The starting design was an antibody Fv modelled against a CBS domain-containing protein from Nitrospirota, with VH gripping acidic loops and VL lying across a more hydrophobic surface beside them. All structures and binding outcomes here were computed, not measured.

Target sequence: MKPHYATVGEIKKTNTLSAREETSAFDIALALLESGFHGMPIVNSKDQVVGKVSEIDLIKALMEGKDLKETTAGKVMKICPVVIDEATPLEEVAHYMMQFHLFRIPVVDEENHLVGTVTRHDVLRGWMGALGLTQEGFWG

Starting Fv: VH: EVQLQQSGGELAKPGASVKMSCKSSGYTSSGRLVHWAKQAAGAGLEWIGYINLDRGTTAYNAAFKGKATLAADKSSSTAYMAAAALTSEDSAVYYCARGDGKRIAYWGQGTTLTVSS VL: DVLMTQAPLTLPVSLGDQASISCRSSQALQQNTMVDELEWYLQKPGQSPALLIYKASFRASGVPDRFSGSGSGTDFTLKISRVEAEDLGVYYCFQKSLDSGTFGGGTKLEIK

Here is the predicted structure of the unmutated complex.
């Protein structure tokens, strides 16, 4: 069964964790540890997504002997494998999550400004809700 | 469904200016950029630029900087393209287009500009 | 500047044939990242362009499944498994990024 009428705009979270390119990698590591998130998008001064930093990226920097206080998000970040927009169907999001093994995908507008995020949990909830399979759509 | 209605055809003299419009009707929650393209008779499509209806931000193809100026009126959901110092090379059909998210899904009917020589 | 080159410029077919149209960029496009997207459009005679494919491979709403897009990097292909009369017209690829956009030169699909 397919969620023909459900899109990212209907399920995205707008209060998301992000950091600037100039943010220290140390501060990012603290934010991930406090939040329990495995990574976050990195934005420029215009709030446009320019990359992501994951826990594994920070671990790699540590293994290379880098001082996280002496480096920045911009220097350790990776290109996002994918970003999505509010009109993206949930089936397409699921495809990206399976293809790139992602737990979370940044949501952007047409000028690439960060406007939210979608997790696997959000996709599953939205898909089940669109099929009428749950009464518990309050996890937002 | 979003529909784009472009202003009527224009006949202009060389050296004149023109301003054409593109009005959106219907609902879209996510497409704020209005793109513009030129298609001279017998030719392919050429991207001019875009304007964000909400923010007024623009981007231009370098080939059209100084020729085209994009503007918007958010309250009427209308985008405008102006061109000055017209020559016969500006004769073309001009399209506006608008997104459903990032996908450019909605196209106007085109405005024909004829610059007499 | 990103240049988009389409081939062939004219593609004569019989109805029911398969058709394949290529689009090549001068620089690698990142279809799964922040800034670059590849789209395909059909402009039927006397009509405005209409979106067929976005992000290189996803069909727009209402586009028949005989249309498929593929490719990445510099090389992209649009295929039509069985050409119908309504498919005739000029096909354009379009690369867009944050602050730029470029159409390919077009491929005219016509009856032999």

Numbering is sequential along each chain; antibody residues carry VH or VL, and all others belong to the target. VH Arg32 and VH Leu33 hydrogen-bonded through their backbones to Glu110. VH Tyr50, VH Asn52 and VH Thr57 hydrogen-bonded to Glu111, and VH Arg55 formed a salt bridge with Asp109. VL Tyr54 and VL Phe58 rested on the helix bearing Glu92.

The first mutant, VL Thr33Asn with VL Phe58Leu, was predicted to weaken binding greatly. The threonine had touched Ile79, and the phenylalanine had covered Glu92 and Tyr96. No reliable pose emerged, so lost nonpolar packing was only a plausible explanation. The starting design remained the parent sequence, the best so far, on which the next mutant was built.

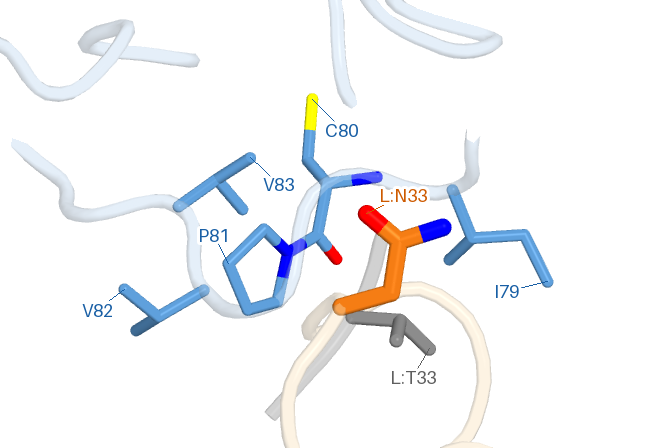
VL Thr33Asn beside target Ile79 to Val83, with the old side chain gray, the new one orange and target residues blue. Only one of the repeated predictions is pictured each time, with dashes for its possible hydrogen bonds; the discussion ignores those that don't recur across predictions.

VH Ser30Gln with VH Thr57Ser left predicted affinity about the same, and neither was kept. VH position 30 only grazed the target with either side chain, while the new serine retained a hydroxyl and the hydrogen bond to Glu111.

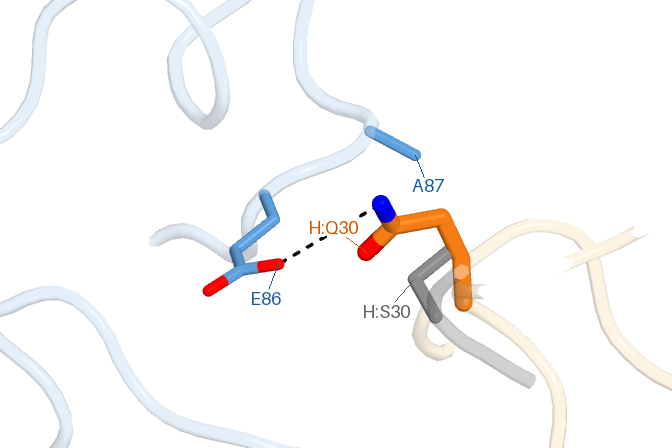
VH Ser30Gln near target Glu86 and Ala87.

VH Lys102Met with VL Thr33Ile gave a better predicted binder, which became the parent sequence. Methionine gave up lysine's hydrogen bond to Asn112, but kept the backbone bond to Asp85 and lay against both Asp85 and Glu110. Isoleucine met Val82 and Val83 instead of Ile79, a natural match for a branched hydrocarbon. Elsewhere, VL Asn32 gained a backbone bond to Cys80, and VH Arg55 a salt bridge to Glu111. Either edit could have driven the gain.

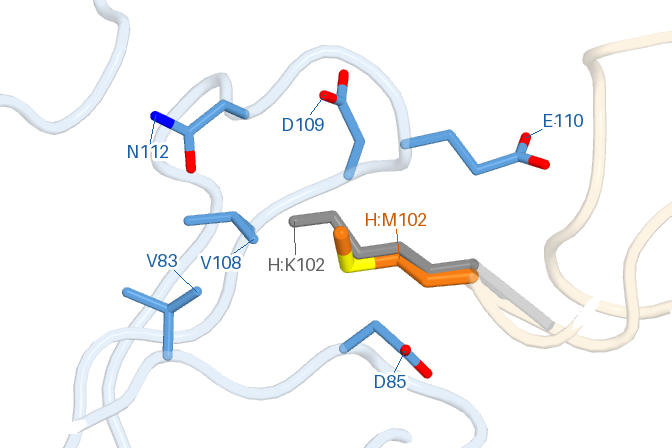
VH Lys102Met among target Asp85, Val108, Glu110 and Asn112.

Combining VH Leu33Glu, VH Arg103His and VL Tyr54Phe was computed to be strongly unfavorable, and the Fv could not be placed with confidence. The leucine had lain against Glu110 and Glu111, where another carboxylate would probably be repelled. The arginine had bonded to the Ala87 backbone, and the tyrosine to Glu92, for which phenylalanine offered no hydroxyl.

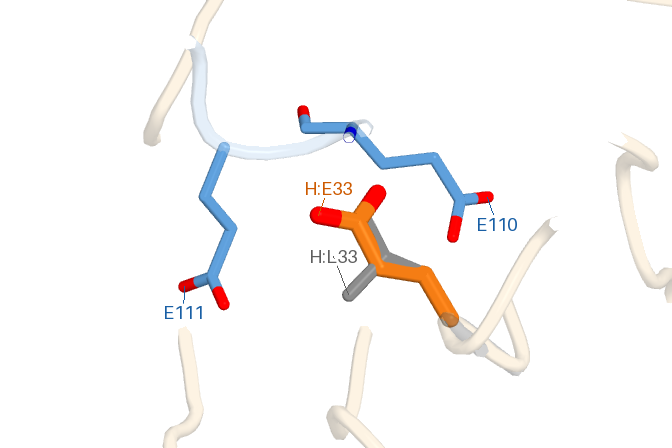
VH Leu33Glu, laid onto the parent sequence's pose, by target Glu110 and Glu111.

With VL Glu37Phe and VL Leu98Ile, predicted affinity was higher, and both were carried forward. The glutamate had made no lasting contact, the phenylalanine merely brushed Val83, and isoleucine touched Asn112 as leucine had. These contacts explained little, although VH Met102 now reached Val108 and VL Lys55 formed a salt bridge with Glu92. Removing a negative charge near an acidic surface may have helped.

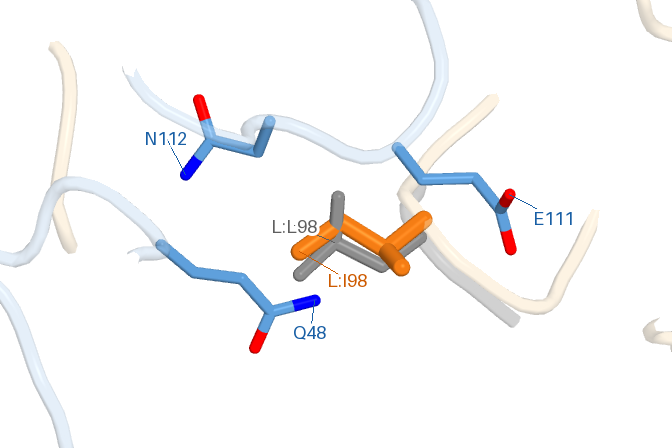
VL Leu98Ile with target Gln48, Glu111 and Asn112.

The predicted effect of VH Asp100Leu with VH Arg103Pro was neutral, so the parent sequence stood. VH position 100 skimmed Ala87 either way. Proline lost arginine's hydrogen bond to the Ala87 backbone, suggesting that this bond was dispensable or that the other edit compensated.

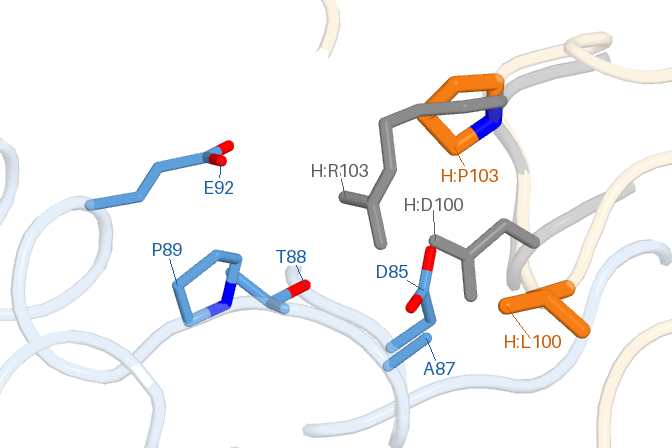
VH Arg103Pro and VH Asp100Leu near target Asp85, Ala87 and Pro89.

VH Gly31Glu with VH Leu33Tyr made a far poorer predicted binder, with no trustworthy pose. The glycine had sat just within reach of Glu110, and the leucine against Glu110 and Glu111. Charge repulsion, crowding by the ring, or both could have been responsible.

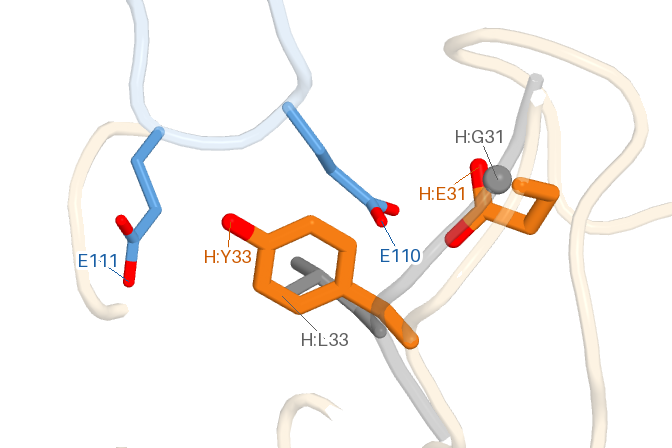
VH Leu33Tyr and VH Gly31Glu beside target Glu110 and Glu111.

VH Met102Ser, VL Ile33Thr and VL Ile98Leu together were predicted to weaken binding and were dropped. Serine hydrogen-bonded to Asp85 but lost methionine's packing there and on Val108 and Glu110. Threonine touched Asn112 instead of Val82 and Val83, and leucine touched Glu111 instead of Asn112. The new polar bond apparently could not repay the lost hydrophobic contact.

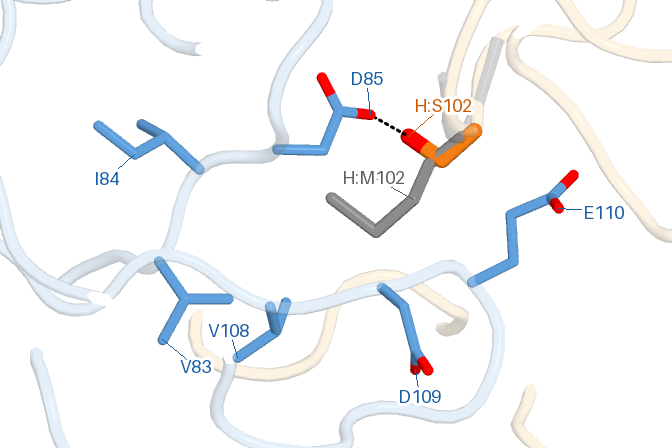
VH Met102Ser among target Asp85, Val108 and Glu110.

For VH Arg32Gly with VH Arg55Tyr, predicted affinity was much lower and the pose uncertain. VH Arg55 had formed salt bridges with Asp109 and Glu111 and a hydrogen bond with His113; neutral tyrosine could not supply that charge pairing. VH Arg32 had bonded to Glu110 through its backbone, which glycine may have loosened.

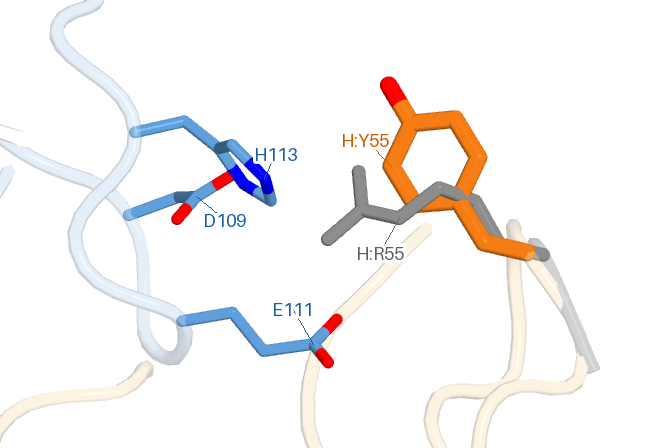
VH Arg55Tyr, overlaid on the parent sequence's pose, with target Asp109, Glu111 and His113.

VH Leu33Arg with VL Lys55Tyr had a strongly negative predicted effect and yielded no dependable model of the complex. Arginine might seem suited to Glu110 and Glu111, but it may have fitted less well than leucine. Meanwhile, tyrosine replaced a lysine that had both bonded to the Val83 backbone and paired with Glu92.

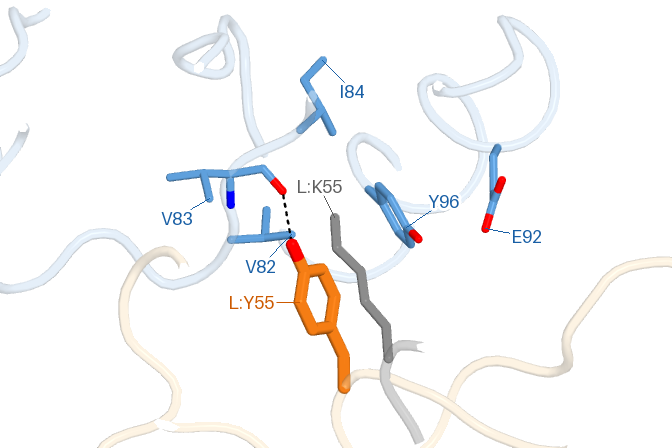
VL Lys55Tyr near target Val83, Glu92 and Tyr96.

VL Ser57Ile, VL Ser97Thr and VL Ile98Phe were predicted to strengthen binding, and all entered the parent sequence. The phenylalanine spread across Val108, Glu110, Glu111 and Asn112, where its predecessor had met only Asn112. VL Ile57 reached His95, which serine had not, while VL position 97 stayed out of steady contact. Broader packing was the likely benefit, though the edits were not tested separately.

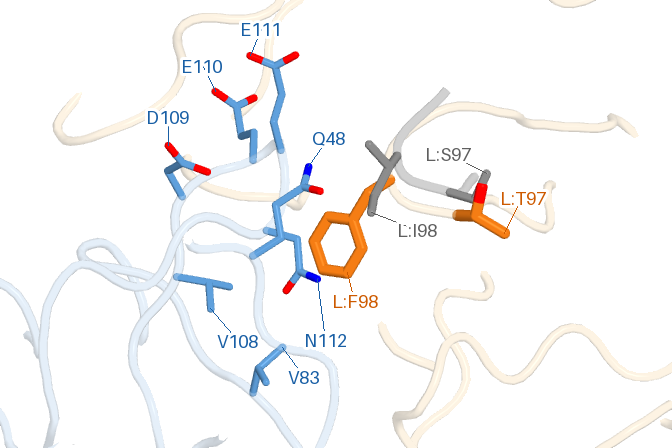
VL Ile98Phe and VL Ser97Thr by target Val108 to Asn112.

A mutant carrying VH Asn52Gly, VH Gly99Lys and VH Arg103Gly was a much poorer predicted binder. Hydrogen bonds to Glu111 and the Ala87 backbone vanished, the lysine hardly engaged Glu110, and the Fv shifted. Since losing the Ala87 bond had been tolerated earlier, the missing asparagine, the added bulk or a more flexible loop seemed likelier causes.

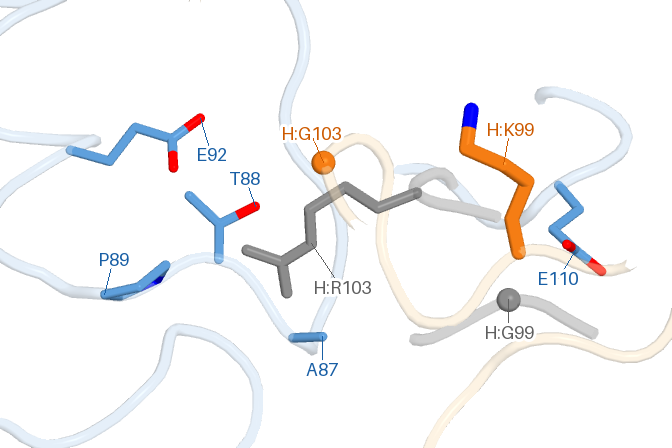
VH Arg103Gly and VH Gly99Lys with target Ala87, Glu92 and Glu110.

VH Thr57Lys, VH Arg103Trp and VL Met34Tyr were computed to be highly unfavorable together. Despite its charge, lysine scarcely met Glu111, which lost its hydrogen bonds from both VH Thr57 and VH Tyr50. Tryptophan gave up the Ala87 bond and only brushed Asp85. The new tyrosine kept Pro81 and Phe100 and added Val82, but lost Ile79 and the backbone bond to Cys80. The larger side chains may simply have fitted poorly.

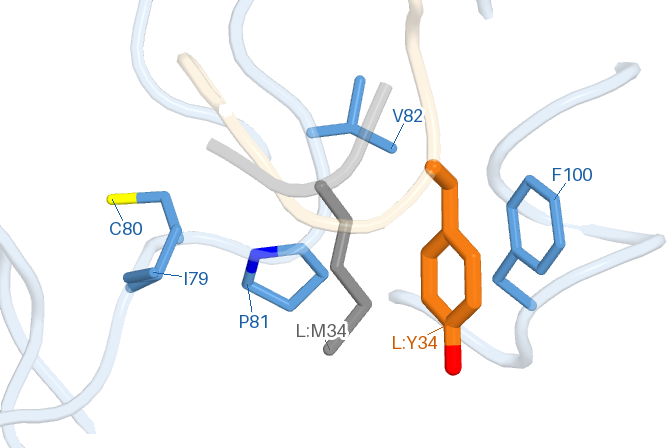
VL Met34Tyr beside target Ile79 to Val82 and Phe100.

Predicted affinity was far lower with VH Leu33Thr and VL Phe98Leu. Threonine added a hydrogen bond to Glu110 but no longer lay against Glu111, and leucine lost the ring's contacts with Val108 and Glu110. Close packing seemed to matter even on this charged loop.

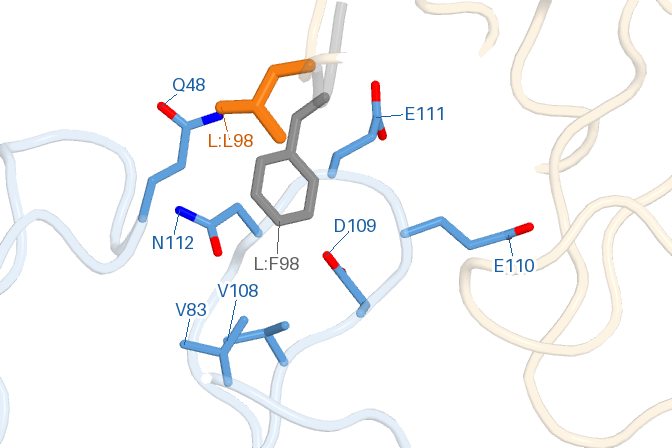
VL Phe98Leu with target Val108 to Asn112.

The best design overall carried VH Lys102Met, VL Thr33Ile, VL Glu37Phe, VL Ser57Ile, VL Ser97Thr and VL Leu98Phe. It was a far better predicted binder than the start, with a confidently modelled interface.

Final Fv: VH: EVQLQQSGGELAKPGASVKMSCKSSGYTSSGRLVHWAKQAAGAGLEWIGYINLDRGTTAYNAAFKGKATLAADKSSSTAYMAAAALTSEDSAVYYCARGDGMRIAYWGQGTTLTVSS VL: DVLMTQAPLTLPVSLGDQASISCRSSQALQQNIMVDFLEWYLQKPGQSPALLIYKAIFRASGVPDRFSGSGSGTDFTLKISRVEAEDLGVYYCFQKTFDSGTFGGGTKLEIK

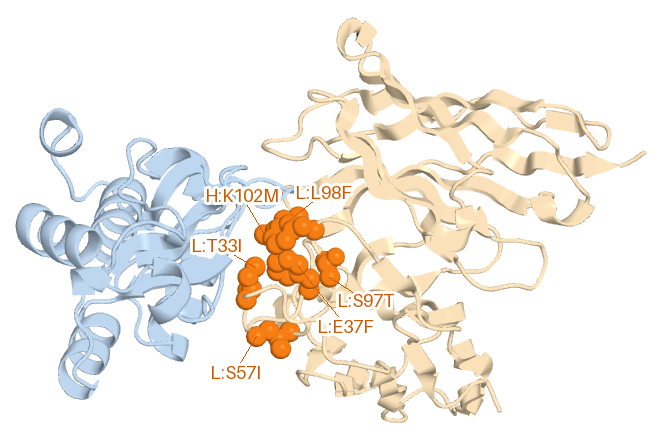
The whole final complex, with the target pale blue, the Fv pale orange and side chains that differ from the start as orange spheres.

At the target's acidic loop, Asp109 to Glu111, the predictions favored a positive charge at VH 55 and hydrogen-bond donors at VH 50, VH 52 and VH 57, the last being threonine or serine. Around these they favored nonpolar packing, from leucine at VH 33, methionine at VH 102 and phenylalanine at VL 98. Along Ile79 to Val83 and the neighboring helix, they favored hydrophobic side chains at VL 33, VL 34, VL 35, VL 57 and VL 58, with VL Tyr54 and VL Lys55 bonding to Glu92.

Because edits always came in groups, these preferences remained inferences. The predictions argued against adding acids near Glu110, removing the basic residues that formed salt bridges, replacing VH Leu33, and trading broad packing for a small polar side chain. Extra positive charge was not enough by itself: this acidic target appeared to reward it only where the side chain also fitted.